The target was the FAS1 domain of mouse Stabilin-1.

Target sequence: GPGLLQQLDSVPAFRLFGEQLKHHKLVAQIEAAKAYTIFVPTNHSLETQGNNSVLGIDTVRHHVILGEALSVEVLRKGGHRNSLLGPAHWLVFYNHSGQPEVNHMPLEGPLLEAPGSSLFGLSGIL

Starting minibinder sequence: MTREEMLEEARRLLREALRETGGDEQAAFKLLIKRFGERVKPEEAEEGSEVLNEIRREWRASQ

Here is the predicted structure of the unmutated complex.
Amino acid sequence: GPGLLQQLDSVPAFRLFGEQLKHHKLVAQIEAAKAYTIFVPTNHSLETQGNNSVLGIDTVRHHVILGEALSVEVLRKGGHRNSLLGPAHWLVFYNHSGQPEVNHMPLEGPLLEAPGSSLFGLSGIL
Amino acid sequence: MTREEMLEEARRLLREALRETGGDEQAAFKLLIKRFGERVKPEEAEEGSEVLNEIRREWRASQ
């Protein structure tokens, strides 16, 4: 899909995780998929929980779903998906009174849905 | 595992994770999901995810 880096760069809160995707050279792989969903730890999440260090590539892969651009409504229905890291590293969706959570971490804005790509801010690191 | 066995296993894992993390809820649930995911077979994943969400609801209700 078009413009993963452009989409990430358009959201100041996603800047640090965008740098992780570039550092690990994952952008081309993700853009080559027909569709994708990324749960993007916000800069605040990375600063408070990641101590601003470079994340391991497997941690970064855990935030990515290839093959689907999920909507917030799908997340609110519950269920699960496998992450790019593999089937044992699943993403479990939970609806806390309308507030979607992934692996029981609340999403925190922005929540961006476009044809073929979904980028959802996350309040922690998976 | 049956659903009842999954619930008991998930409850046990949450108790262990809470002890290991000193009551840090976010860290404990992160450990729970990882460890439970390692225990659940692929064909059990849909029910396993429902079990994890039930455990989350139980925890929230008890707080």

All structures and binding effects described here were computed, and none was measured.

The first candidate, I33Q+A45M+N53V, gave a large loss of predicted affinity against the starting design, which served as the reference. Binder I33 had packed against target N103 and H104, and Q33 kept only a hydrogen bond to target W90. V53 touched target V92 but could not replace the asparagine's hydrogen bonds to target H104 and the F93 backbone. M45 traded target H80 for A88. Any of these changes could have contributed.

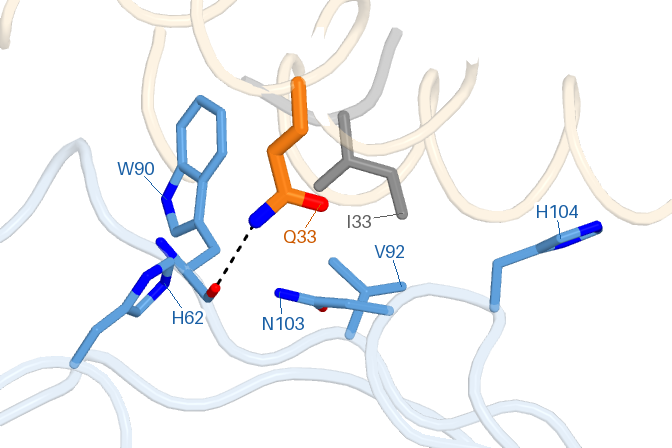
I33Q near target W90, N103 and H104, with the old side chain gray, the new one orange and target residues blue. These views use one predicted model apiece and draw its polar contacts as dashes; a bond that most other predictions lack is treated as absent in the text.

According to the prediction, K30F+S49I probably boosted affinity, and it became the reference. F30 gave up the lysine's hydrogen bond to the target I125 backbone but lay against target N103 and L126 as well as M105. I49 kept target H80 and exchanged V92 for W90. Added nonpolar contact was a plausible cause, although the binder also shifted on the target, so neither substitution could take the credit.

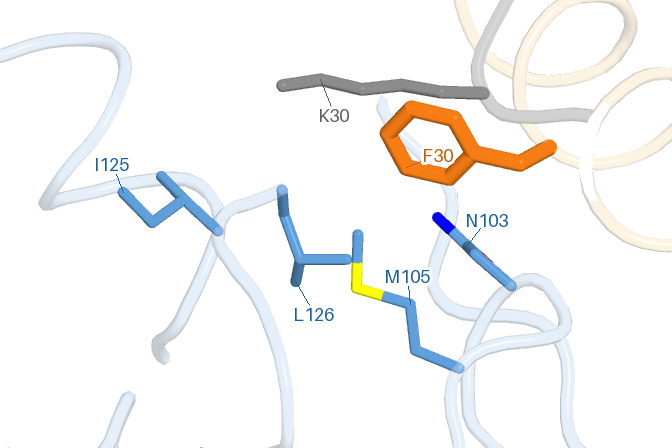
K30F among target N103, M105, I125 and L126.

I49A+N53E+W59F rendered the binder more potent in predicted binding, and all three substitutions were carried forward. A49 still reached target H80 and W90, while positions 53 and 59 made no steady contact before or after. New hydrogen bonds joined the binder's A45 backbone to target W90 and binder E46 to target H80, suggesting that the small alanine let helix 3 settle better against the target's strands.

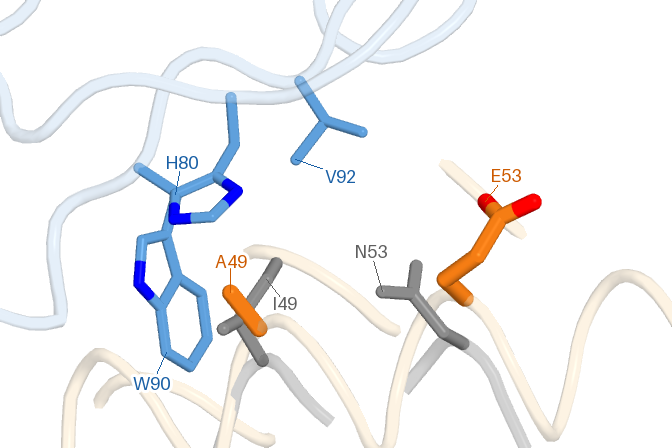
I49A and N53E with target H80, W90 and V92.

Set against the reference, Q26H+P42F was predicted to bind more weakly. H26 stayed against target H104 but replaced the glutamine's hydrogen bond to that residue's backbone with one to target E101. F42 touched target P87, as the proline had. The backbone bond may have been the more useful one, or proline may have better suited the start of helix 3.

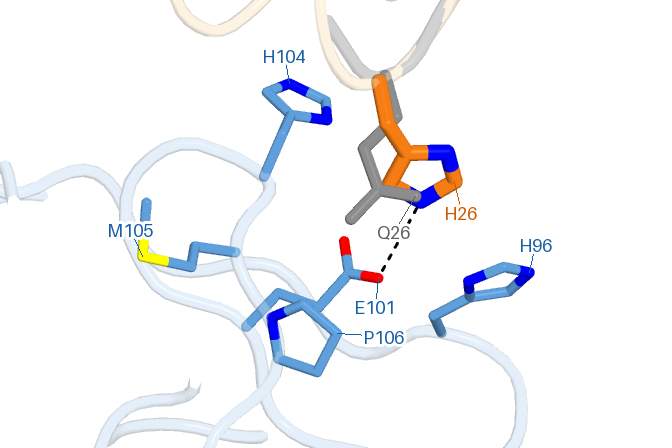
Q26H near target E101, H104 and M105.

P42W+G48V+A49N left the binder's predicted hold on the target far looser. In the reference, binder P42 met target P87, binder G48 grazed target W90, and binder A49 fitted against target H80 and W90. With all three enlarged, the binder could not be placed reliably. Crowding along helix 3 was a reasonable guess, but there were no dependable new contacts to check it against.

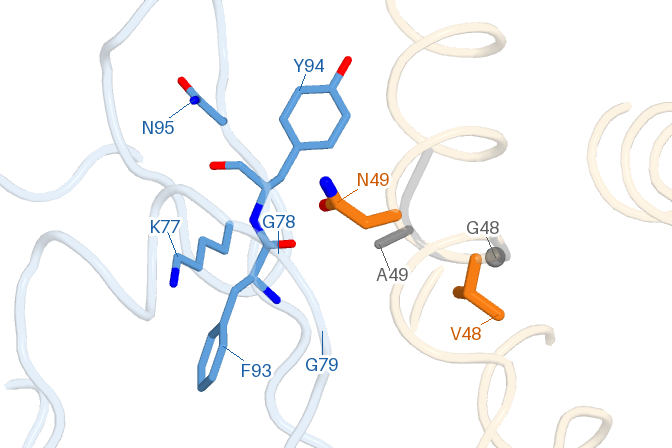
A49N and G48V, with the old binder laid onto the new pose, near target G78, G79, F93 and Y94.

The candidate F30K+A49S+E53N brought a large loss in predicted affinity. These reversions restored the starting contacts, including hydrogen bonds from binder K30 to target I125 and from binder N53 to target F93 and H104. The binder shifted, however, and its I33 and V40 left target V92 and A88, respectively. The recovered hydrogen bonds apparently did not make up for the altered seating.

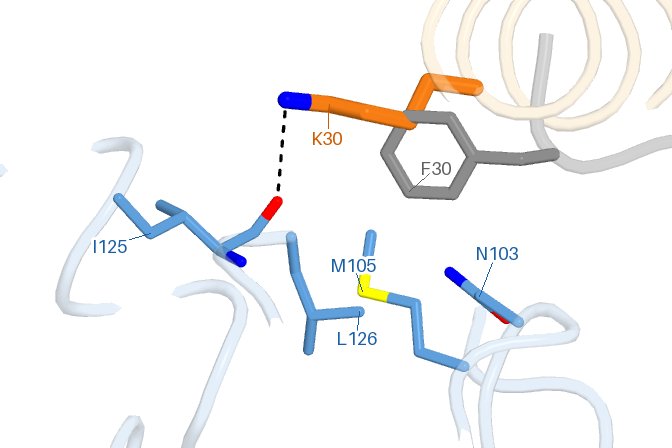
F30K beside target N103, M105, I125 and L126.

As modelled, F30K+I33F probably did not alter affinity, so the reference stood. F33 covered the same target residues as isoleucine: W90, V92 and N103. K30 retained target M105 and L126 and bonded to the I125 backbone. Lysine's long aliphatic stem can supply some of a ring's packing, which may explain why it was tolerated here.

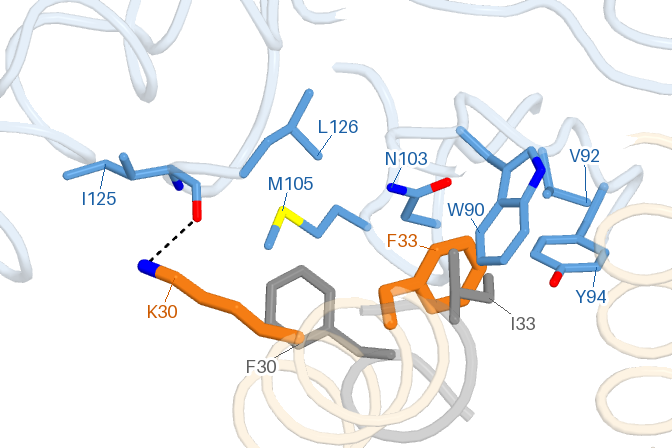
I33F and F30K with target W90, V92, N103, M105 and L126.

F30R+A45P made the binder far less potent in predicted binding. R30 held target N103 and M105 and bonded to the H104 backbone, but lost L126. P45 kept the backbone hydrogen bond to target W90 yet lost A88, and binder V40 came away from both. Proline may have distorted this end of helix 3, though its effect was not separated from the arginine's.

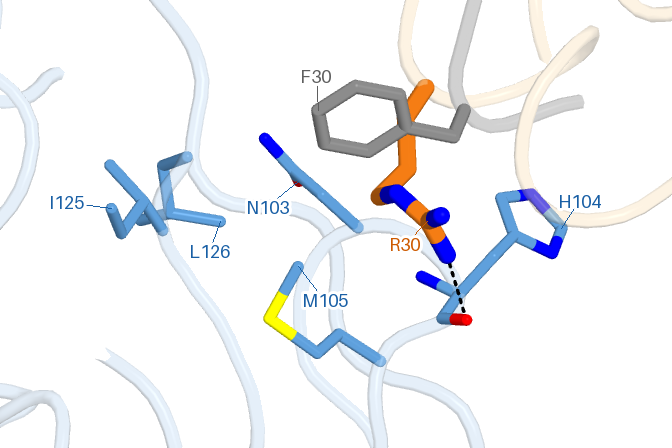
F30R near target N103, H104, M105 and L126.

Compared with the reference, F30K+F36L was expected to bind slightly more weakly. K30 again exchanged packing on target N103 for a bond to the I125 backbone, and L36 met target W90 as phenylalanine had. Target V92 lost binder I33 and gained binder L52. These modest exchanges did not point to a clear cause.

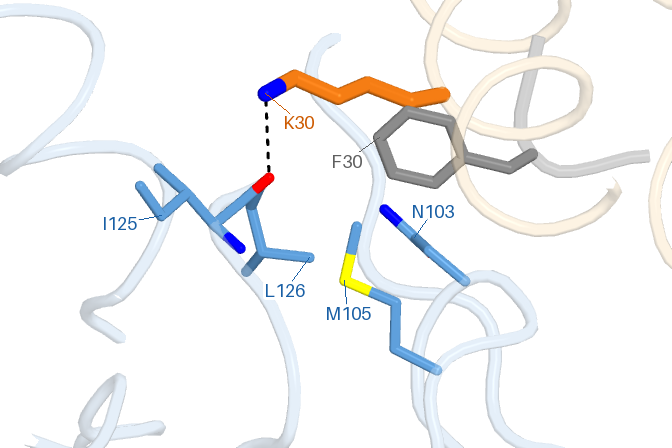
F30K with target N103, M105, I125 and L126.

F29G+F30I left the computed hold on the target about as it was. Without its ring, binder position 29 only brushed target H104, and I30 kept target M105 while losing N103 and L126. Since so much packing could go at little apparent cost, neither phenylalanine seemed essential. The reference was retained.

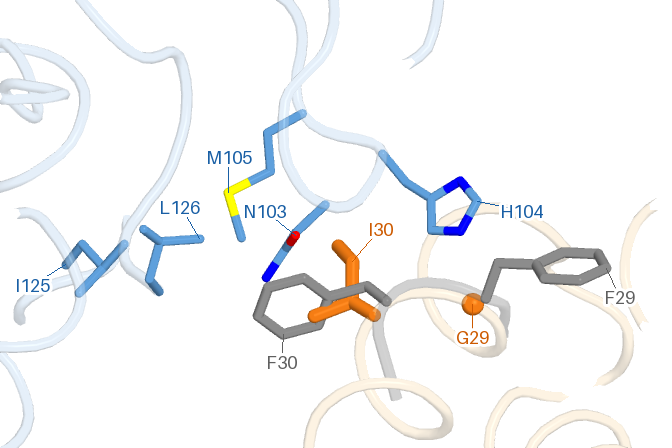
F30I and F29G near target N103, H104, M105 and L126.

V40I+G48A came out at rough parity in predicted affinity and was not adopted. In the binder's loop, I40 kept target A88 but lost W90, while the new methyl group of binder A48 rested on that tryptophan. One contact may simply have compensated for the other.

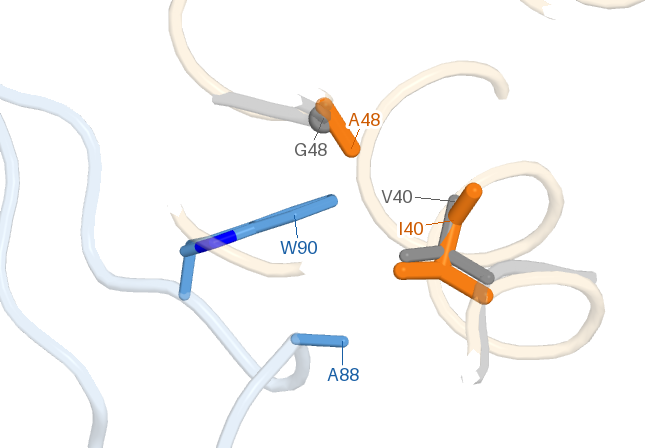
V40I and G48A beside target A88 and W90.

By the calculation, I33F+A45E probably lowered affinity. F33 retained target V92 and N103 but this time lost W90. E45 preserved the backbone bond to target W90 and the contact with P87, but lost A88. Because F33 had been tolerated earlier, suspicion fell on the glutamate, a larger, charged side chain facing a nonpolar stretch of target loop.

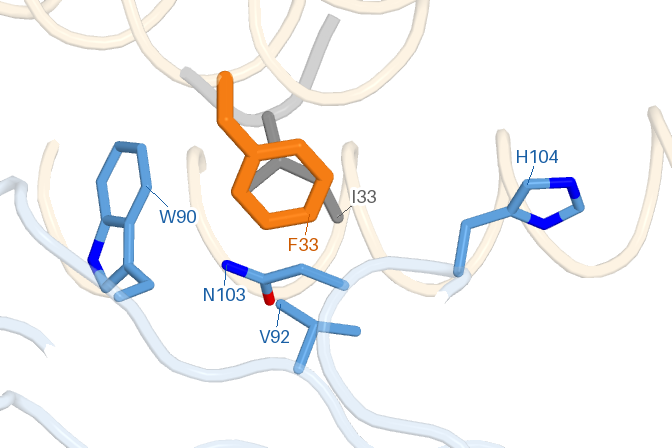
I33F among target W90, V92, N103 and H104.

F36L+R56T rendered the binder more potent at binding in the prediction, and it became the reference. L36 still lay on target W90, and T56 on target Y94. The differences arose elsewhere: binder E25 bonded to target H104, and binder Q26 and L52 gained target M105 and V92, respectively, which binder F30 and I33 gave up. The smaller side chains may have allowed a better fit, but F30K+F36L had gained the same contacts without benefit, so these alone did not explain the result.

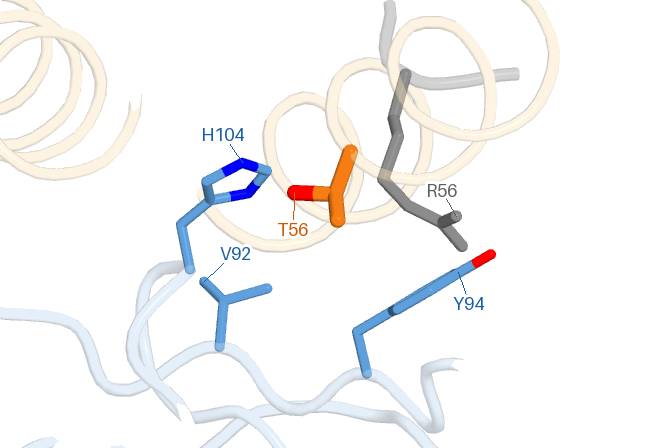
R56T near target V92, Y94 and H104.

Against this reference, F30K+T56K+R60Y was predicted to bind about equally and was not kept. Y60 preserved much of the arginine's packing on target Y94, H96 and H104, but lost its salt bridge to target E101 and its hydrogen bond to H104. Binder K56, a helical turn away, picked up both interactions, suggesting that either position could supply the positive charge. K30 remained against target L126.

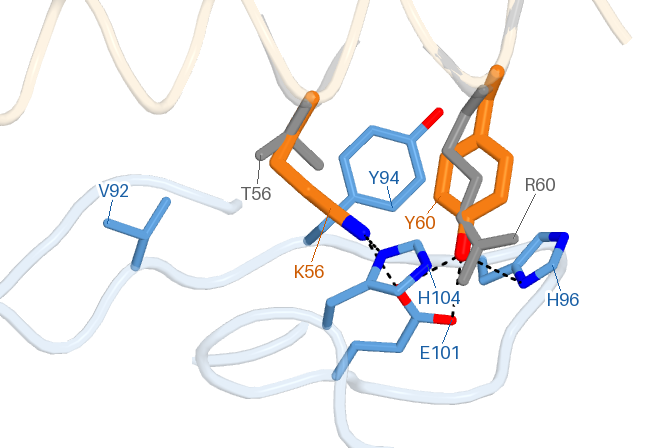
R60Y and T56K with target Y94, H96, E101 and H104.

I33H+L52N left the modelled grip on the target much looser. H33 added packing on target V92 and Y94 and a hydrogen bond to the latter. N52 kept target W90 but lost V92, and binder L36 came off target W90. The likely cost was placing polar groups on a hydrophobic patch, where new hydrogen bonds may not repay the loss of surrounding water.

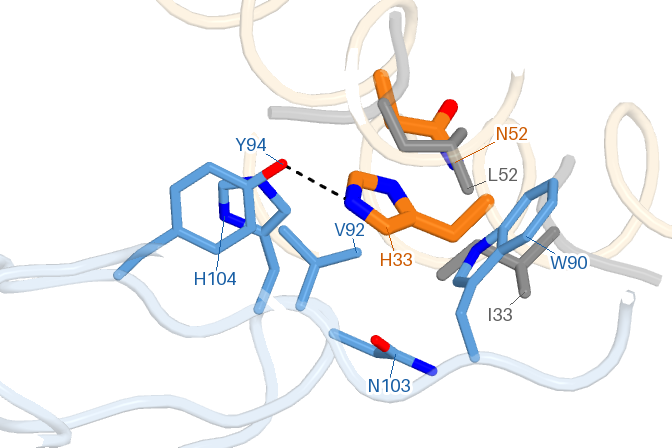
I33H and L52N near target W90, V92, Y94 and N103.

The candidate L36M+G37F+E53Y showed a large drop in predicted affinity. Binder E53 had by now been touching target G79 and hydrogen bonding to H80, including its backbone, and tyrosine abandoned these for target V92, F93 and Y94. F37 put a ring against target A88 and H89 where glycine had scarcely made contact, while M36 stayed on target W90. Either the lost bonds or the added bulk could have been responsible.

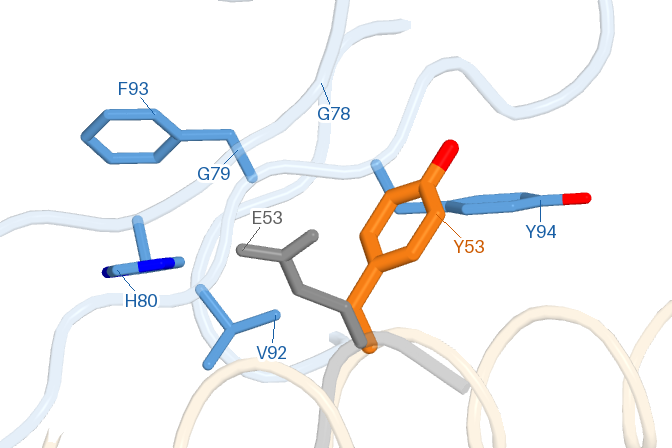
E53Y with target G79, H80, V92, F93 and Y94.

In the prediction, F30K+E47A probably made no real difference to affinity, and the reference stayed. Binder position 47 had no lasting target contact as either residue. K30 touched target L126, as phenylalanine had, and added its bond to the I125 backbone, so the two side chains looked interchangeable in this setting.

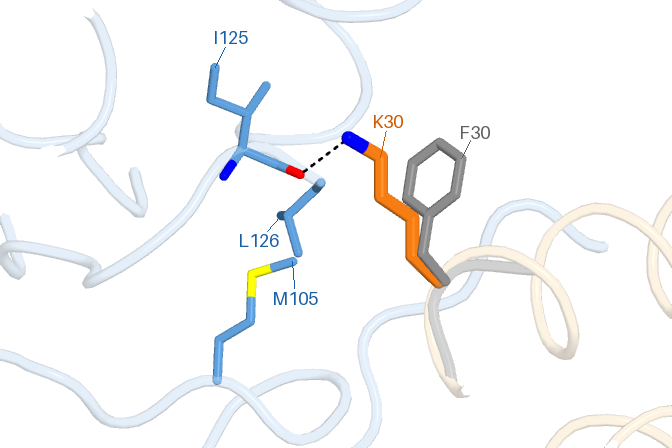
F30K near target M105, I125 and L126.

F30K+T56V made the binder neither more nor less potent in computed binding and was not carried forward. K30 again engaged target I125 and L126, and V56 rested on target Y94 like the similarly shaped threonine. The hydroxyl at binder position 56 therefore seemed dispensable.

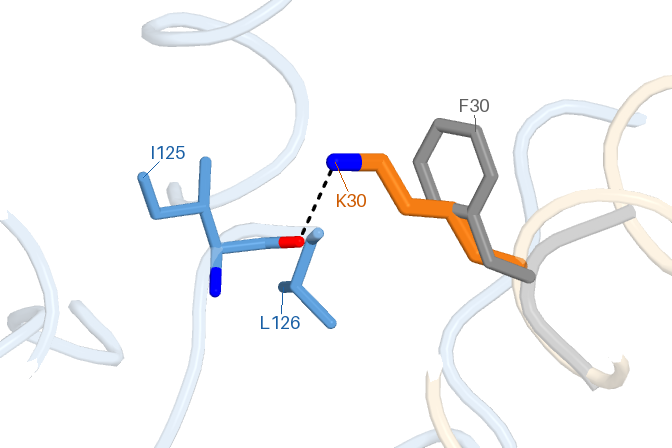
F30K beside target I125 and L126.

Relative to the reference, E46S+A49L was predicted to bind more weakly. The shorter S46 lost the glutamate's hydrogen bond to target H80. L49 still touched target H80 and W90, but the binder moved, separating its E25 from target H104 and its V40 from target W90. This fitted a preference for alanine at position 49, although the missing hydrogen bond could also have accounted for it.

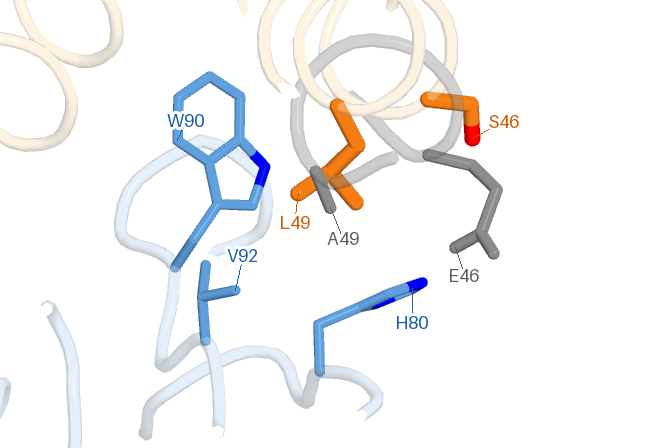
A49L and E46S with target H80, W90 and V92.

The best design overall was the F36L+R56T candidate, which differed from the start by K30F+F36L+S49A+N53E+R56T+W59F. It had a confidently modelled interface and was predicted to bind far better than the starting design.

Final sequence: MTREEMLEEARRLLREALRETGGDEQAAFFLLIKRLGERVKPEEAEEGAEVLEEITREFRASQ

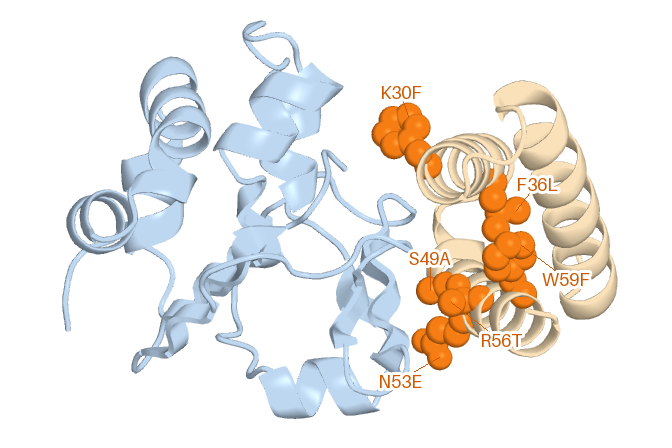
The whole final complex, with the target pale blue, the binder pale orange and side chains that differ from the start as orange spheres.

Taken together, the predictions favored a nonpolar binder surface over target W90 and V92, supplied by L36, V40 and L52, with a hydrophobic residue nearby at position 33. They favored alanine at binder position 45, against target P87 and A88, and at 49, against target H80 and W90. Polar contacts bordered this core: binder E46 and E53 bonded to target H80, binder E25 bonded to target H104, and a positive side chain at binder position 60 or 56 paired with target E101. Threonine, valine or lysine at 56 could cover target Y94, and binder position 30 accepted phenylalanine, lysine or isoleucine.

The predictions disfavored candidates that put polar residues at binder positions 33 and 52, replaced A45 or A49 with something larger, added bulk at 37 or 42, or removed the glutamates facing target H80. Because every candidate combined substitutions, these preferences for individual positions remained inferences.